Engineer: What surface of the target does the binder cover?

Analyst: A patch of strands and loops on the biotin carboxyl carrier protein of acetyl-CoA carboxylase from Saccharopolyspora. It takes in a proline-rich, acidic loop and a neighbouring turn with both charged and nonpolar side chains.

Engineer: Here is the target sequence: MSTVKAQQSGVFYRCPAPEADPYVREGGHVDPGQTIAVIEAVKTYNPVKSESGGTVTRFLLDDGVQVAPGQEVAEVAD

And the starting minibinder, 73 residues long: SMSKKEAREAFENSRPDIIDFLKKKAEELGLEFGEGDDELVEFYFKLSDDDREELRKKFPGFRYIIAVYLLNQ

Predicted structure:
């Protein structure tokens, strides 16, 4: 079990746009380096990537929540 | 879960109130802004973290034009 952490401050979203599907759903598979969310910072979208491959077991935050660097945002099994 | 049409409509329904909110903030900051979609987003990014959070909570439809702006960069 590993966690994915925010790399910077901003607003956390699981979808690239409000009408888009999430990058990955809970229970979905991710490869190492795969984008699972985005952080909206000043005039930028910054991908949040899982360093580990495995299954995203849960997201720890709702969309629209402010995050800080190092804050845990998701759990990945394996 | 929201269609593109629904996302645009939610924003457009809130546009007048968003502009009123931003005018109040602009007065406080001694700044001006244009009222087109891109100009609203550009001014939003000049606001403090607290003011941006307030806008997002009051007007969740605003996220649509932020996403359009940032994805078209």
């Amino acid at each position: 079990m590993s966690t994915v952490k925010a790399q910077q401050s901003g607003v956390f979203y699981r979808c690239p746009a409000p009408e888009a599907d999430p990058y990955v759903r809970e229970g979905g598979h991710v490869d190492p380096g795969q984008t699972i969310a985005v952080i909206e910072a000043v005039k930028t979208y910054n991908p949040v990537k899982s360093e580990s491959g495995g299954t995203v077991t849960r997201f720890l935050l709702d969309d629209g929540v402010q995050v800080a660097p190092g804050q845990e945002v998701a759990e990945v099994a394996d | 879960s929201m269609s593109k049409k629904e996302a645009r409509e939610a924003f457009e329904n809130s546009r007048p109130d968003i502009i009123d909110f931003l005018k109040k903030k602009a007065e406080e900051l001694g700044l001006e802004f244009g009222e087109g979609d891109d100009e609203l987003v550009e001014f939003y990014f000049k606001l403090s973290d607290d003011d941006r959070e307030e806008l997002r909570k009051k007007f969740p439809g605003f996220r649509y034009i932020i996403a359009v702006y940032l994805l078209n960069q």

How do they fit together?

Analyst: The binder's second helix meets target Glu40, Val42 and Lys43. Its third touches target Val11, and its fourth reaches from target Tyr13 and the loop around Pro18 across to target Tyr45. Every structure and outcome here is computed, with no experiment behind it.

Engineer: What does M2K do to the starting design?

Analyst: It ranks about the same, so it is not kept. Binder Met2, in the N-terminal loop, only grazes target Pro18 and Glu19, and lysine does likewise. The added positive charge forms no salt bridge with the nearby glutamate.

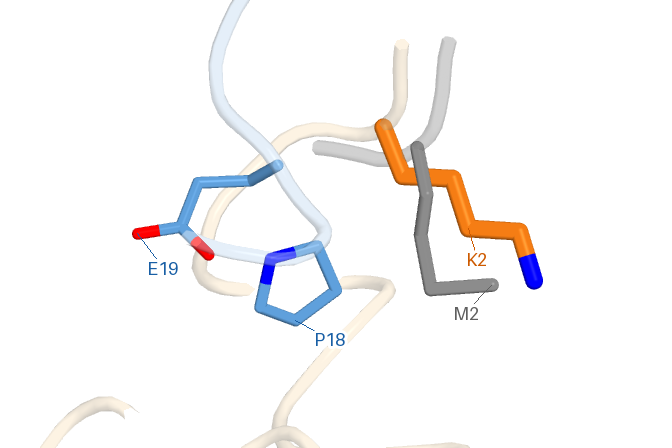
M2K beside target Pro18 and Glu19, with the old side chain gray, the new one orange and the target's residues blue. Only one of the repeated predictions is pictured each time, with dashes for its possible hydrogen bonds; a bond that most other predictions lack is treated as absent in the text.

Engineer: And M2L?

Analyst: It is predicted to be harmless, with no real gain, so methionine stays. Leucine rests against target Glu19 where methionine merely brushes it, but that extra contact seems to count for little.

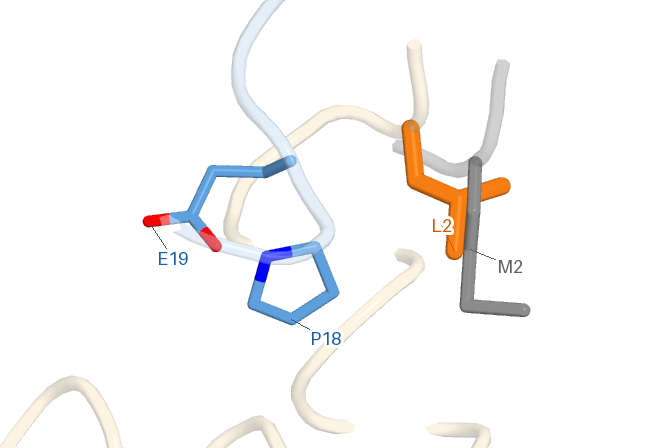
M2L with target Pro18 and Glu19.

Engineer: What about F45Y?

Analyst: Predicted affinity is far higher, and this variant becomes the running best. Binder Phe45, in the second helix, lies against target Glu40, Val42 and Lys43. Tyrosine keeps the packing on Val42 and Lys43 and adds a hydrogen bond to Glu40. Meanwhile, binder Tyr44 gives up its own hydrogen bond to Glu40, and binder Ile66 loses contact with that residue. The likely advantage is that one side chain now supplies both a ring for the nonpolar surface and a well-placed hydroxyl for the carboxylate.

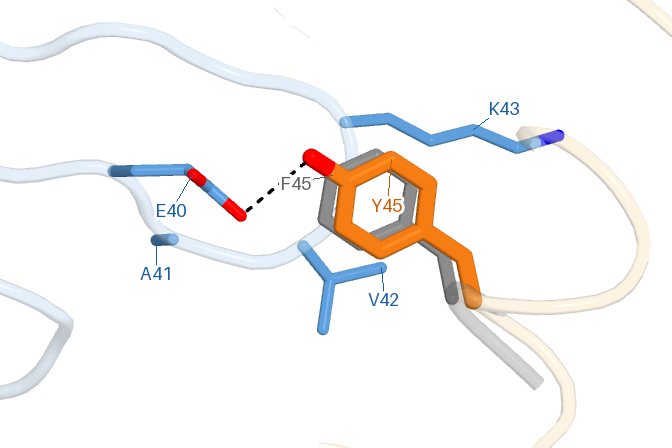
F45Y with target Glu40, Ala41, Val42 and Lys43.

Engineer: How do S1K and E42D fare together?

Analyst: The pair is predicted to boost binding, and both changes enter the running best. At the binder's N-terminus, Ser1 touches target Glu19 and hydrogen-bonds to Asp21. Lysine extends along Glu19, Ala20 and Asp21, forming a salt bridge with the last. In the second helix, binder Glu42 has no lasting target contact, whereas the shorter aspartate makes a salt bridge with target Lys43. Both changes pair opposite charges, but their contributions cannot be separated.

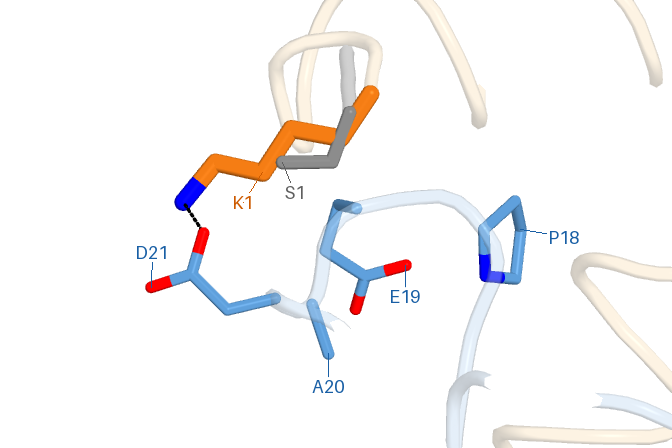
S1K with target Pro18, Glu19, Ala20 and Asp21.

Engineer: What happens with Y45D and A67V?

Analyst: This variant ranks far below the running best and is dropped. It has no reliable docked arrangement, so its new contacts are unknown. Aspartate removes the ring of binder Tyr45 and may put a negative charge near target Glu40. Valine adds bulk in the fourth helix, where binder Ala67 fits against target Ala17. Either or both could be responsible.

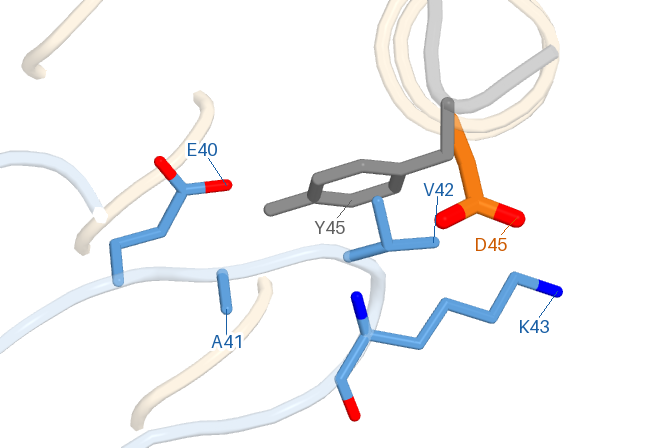
Y45D with target Glu40, Ala41, Val42 and Lys43.

Engineer: Where does G34K land?

Analyst: Predicted affinity is lower, so glycine stays. This binder loop position makes no sustained target contact with either residue. Elsewhere, binder Tyr64 loses its packing on target Pro18, while binder Ala7 picks up Pro18 and binder Lys4 meets target Glu19. Glycine may allow a loop shape that lysine disfavors, though the contacts do not establish a cause.

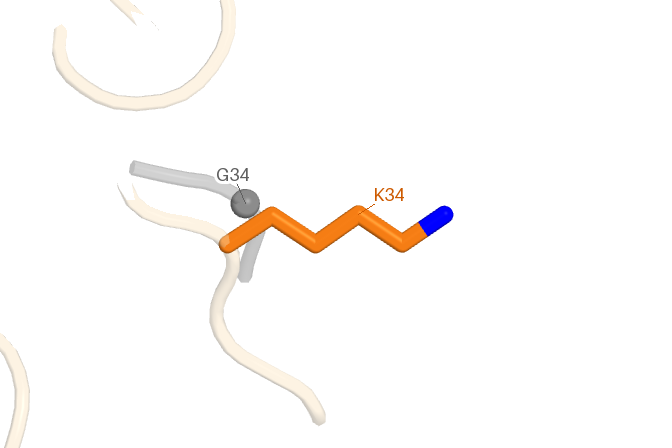
G34K, with no target residue near enough to draw.

Engineer: Suppose we combine Y45Q and R63K?

Analyst: That is predicted to diminish binding sharply, and neither change is kept. The binder cannot be placed with confidence. Glutamine can hydrogen-bond but lacks the ring of binder Tyr45. Binder Arg63, in the fourth helix, packs against target Tyr13, Ala17 and Pro18, and hydrogen-bonds to the target's Cys15 backbone and Tyr45. Lysine keeps the charge but lacks arginine's flat, branched set of donors. This variant cannot apportion the loss between the two.

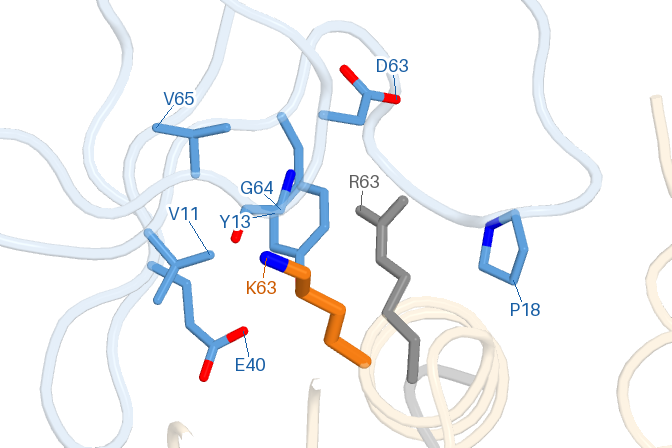
R63K, with the variant laid onto the earlier design's pose, near target Val11, Tyr13, Pro18, Glu40, Asp63, Gly64 and Val65.

Engineer: What does Y69D do?

Analyst: It is predicted to be very harmful and is set aside. Binder Tyr69, in the fourth helix, only skims target Lys43, and with aspartate no dependable complex emerges. So slight a contact hardly explains the loss. Perhaps the ring supports the binder's own fold, and aspartate is also a poor helix former.

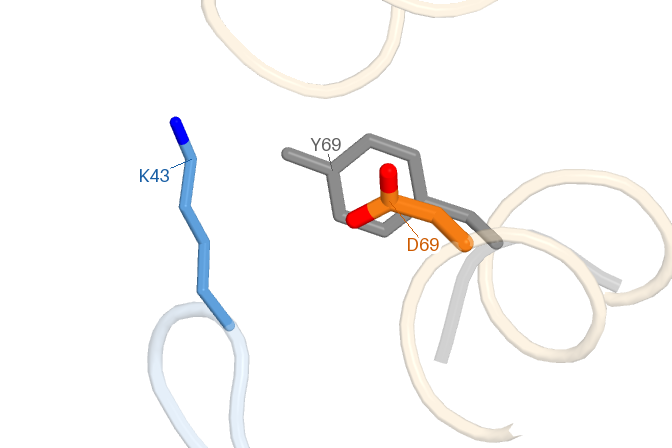
Y69D beside target Lys43.

Engineer: And R52V?

Analyst: It ranks far lower, so arginine remains. Binder Arg52, in the third helix, has only a glancing contact with target Val42, and the valine variant's placement is uncertain. The interface offers little explanation. A short, beta-branched side chain might weaken the helix or remove interactions within the binder.

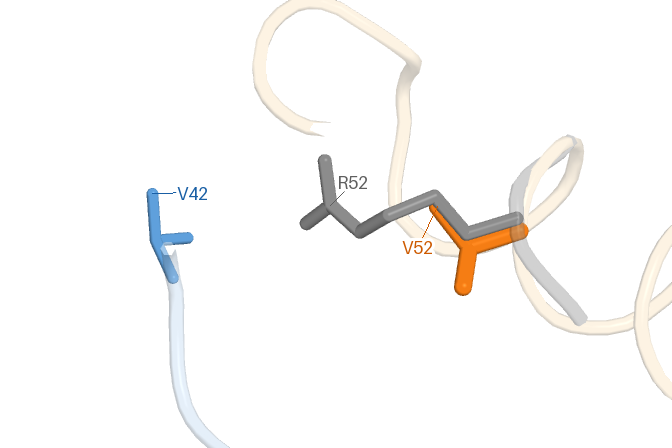
R52V beside target Val42, with the variant laid onto the earlier design's pose.

Engineer: How does R63Q compare with the running best?

Analyst: Its predicted affinity is far lower, and it is discarded. No trustworthy binding arrangement is found. This time binder Arg63 is changed alone, which shows that the prediction depends on it. Glutamine is shorter and neutral, and probably cannot bridge the target's Cys15 backbone and Tyr45 while also packing against target Tyr13, Ala17 and Pro18.

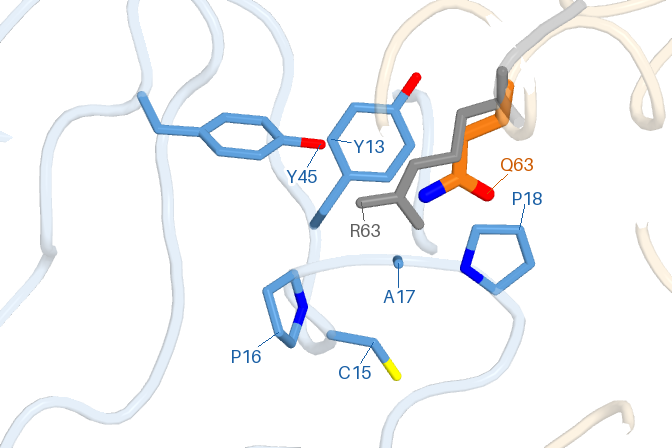
R63Q with target Tyr13, Cys15, Pro16, Ala17, Pro18 and Tyr45.

Engineer: What about V68A?

Analyst: It is predicted to be helpful and joins the running best. Neither valine nor alanine at this position in the binder's fourth helix holds a contact with the target, so the gain has no direct explanation at the interface. Alanine favors helices more than valine does, and may steady the one carrying binder Arg63, Ala67, Leu70 and Leu71.

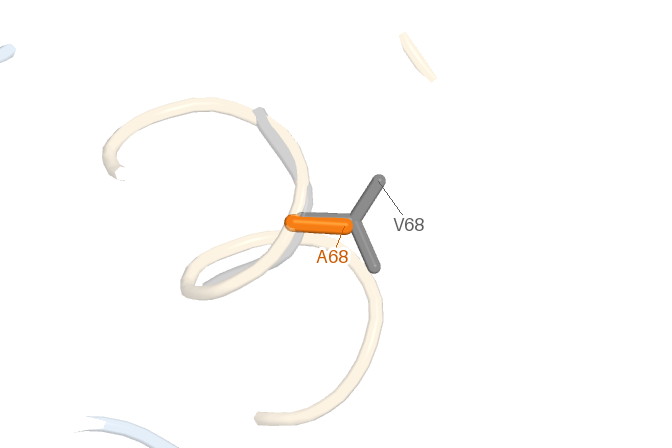
V68A, with no target residue within drawing range.

Engineer: What if we make Y45F in this background?

Analyst: The variant ranks far lower, so tyrosine is retained. Phenylalanine still packs on target Val42 and Lys43 but cannot hydrogen-bond to Glu40. Binder Tyr44 resumes that bond, and binder Leu70 loses its contact with Glu40. Since only a hydroxyl is removed, this supports its importance at binder position 45. A bond from the neighbouring tyrosine is apparently no substitute.

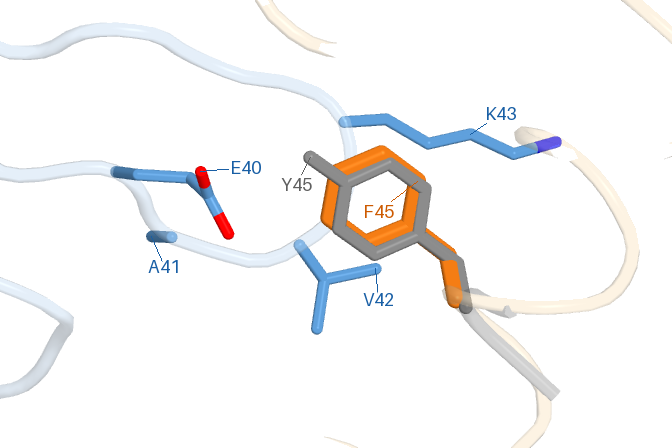
Y45F with target Glu40, Ala41, Val42 and Lys43.

Engineer: And next door, Y44L?

Analyst: That change is predicted to diminish binding greatly and is not adopted. In the running best, binder Tyr44 makes only marginal contact with target Glu40, yet leucine leaves the docking unresolved. The ring may brace the second helix or position binder Tyr45, but the target contacts alone do not account for the result.

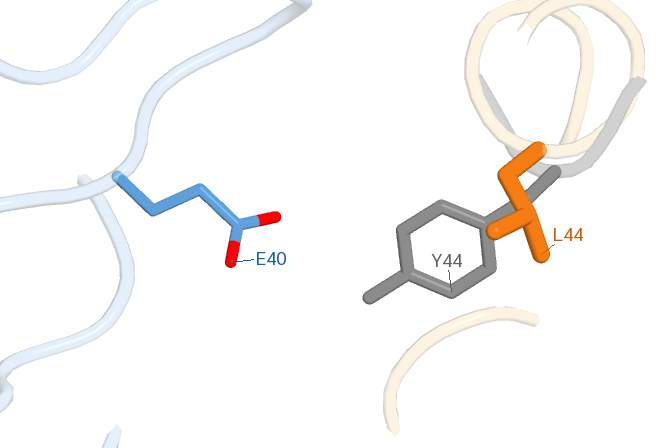
Y44L beside target Glu40, with the variant laid onto the earlier design's pose.

Engineer: What is the effect of S3V?

Analyst: Predicted affinity is much lower, so serine stays. Binder Ser3, just before the first helix, lightly brushes target Glu19, and valine has no stable contact. Binder Lys1 loses its packing on target Glu19, Ala20 and Asp21, while binder Glu6 comes close to the similarly charged Glu19. Binder Ile66 gains contact with target Glu40, evidently without compensating. Serine often caps the start of a helix, so it may be orienting the N-terminus toward the acidic loop.

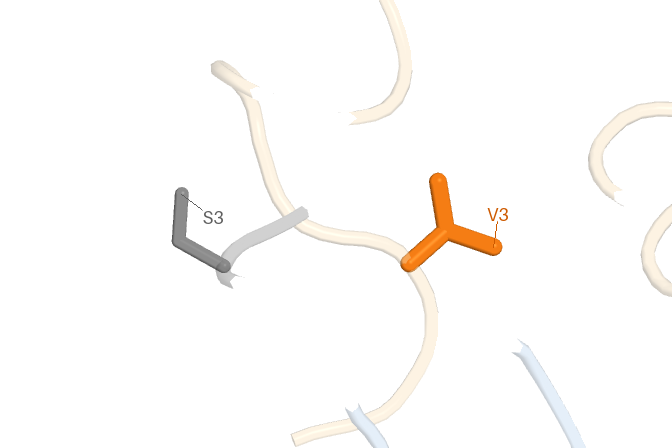
S3V, with the old binder laid onto the new pose and no target residue close enough to draw.

Engineer: How about Y64F?

Analyst: It ranks about level, leaving the running best unchanged. In the binder's fourth helix, either ring lies against target Pro18 and Glu19, although binder Lys1 loses its contact with Glu19 in this variant. Aromatic rings pack well on proline, and here the hydroxyl appears dispensable.

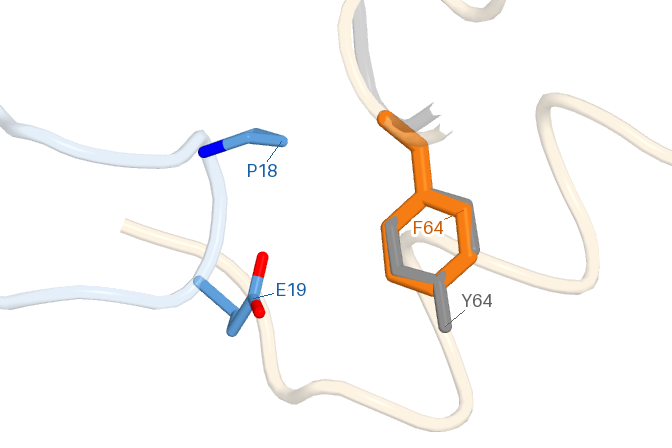
Y64F with target Pro18 and Glu19.

Engineer: What do R56Y and L70Y do together?

Analyst: They are predicted to be strongly harmful, and neither is carried forward. Binder Arg56, in the third helix, rests on target Val11. Binder Leu70, in the fourth, nestles among target Glu40, Lys43, Thr44 and Tyr45. With both tyrosines there is no credible model of the complex. A larger ring could crowd the leucine's site, but losing the arginine might matter as much.

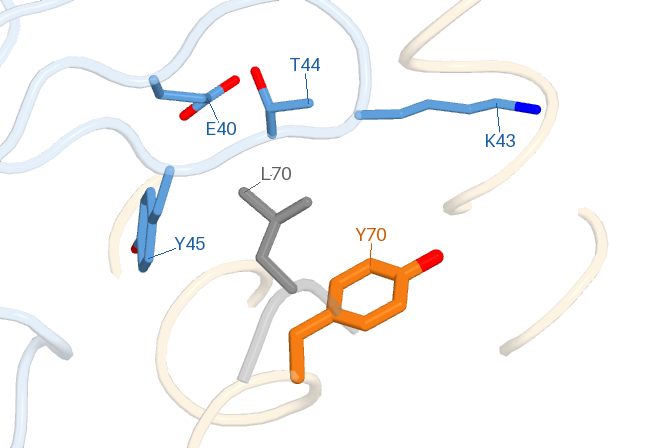
L70Y with target Glu40, Lys43, Thr44 and Tyr45, the variant laid onto the earlier design's pose.

Engineer: Which design is best overall?

Analyst: The one carrying S1K, E42D, F45Y and V68A. It ranks far higher than the start, and its interface is predicted with confidence.

Its sequence is: KMSKKEAREAFENSRPDIIDFLKKKAEELGLEFGEGDDELVDFYYKLSDDDREELRKKFPGFRYIIAAYLLNQ

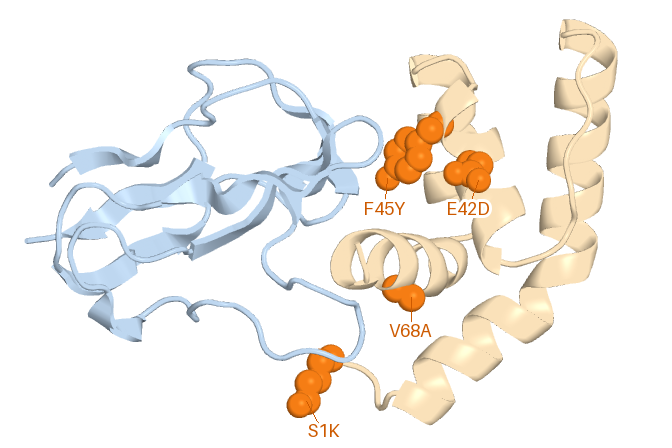
The whole final complex, with the target pale blue, the binder pale orange and side chains that differ from the start as orange spheres.

Engineer: So what does this target want from a binder?

Analyst: The predictions favor tyrosine at binder position 45, with its ring on target Val42 and Lys43 and its hydroxyl on Glu40. They also favor arginine at binder position 63, reaching the target's Cys15 backbone and Tyr45.

Around these, the best design has nonpolar packing. Binder position 64 takes either tyrosine or phenylalanine against target Pro18. Binder Ala67 meets target Ala17, binder Leu70 and Leu71 cover target Tyr45, and binder Arg56 lies on target Val11, though none of these four is changed alone. At the edges, binder Lys1 and Asp42 are favored as a pair, complementing target Asp21 and Lys43. Binder position 2 is tolerant, and alanine is preferred to valine at 68.

The predictions argue against removing the hydroxyl of binder Tyr45 or trading Arg63 for glutamine. They also warn against treating a binder residue as free just because it has little target contact: the replacements at Ser3, Gly34, Tyr44, Arg52 and Tyr69 all lower predicted affinity, possibly by disturbing the shape that presents the interface.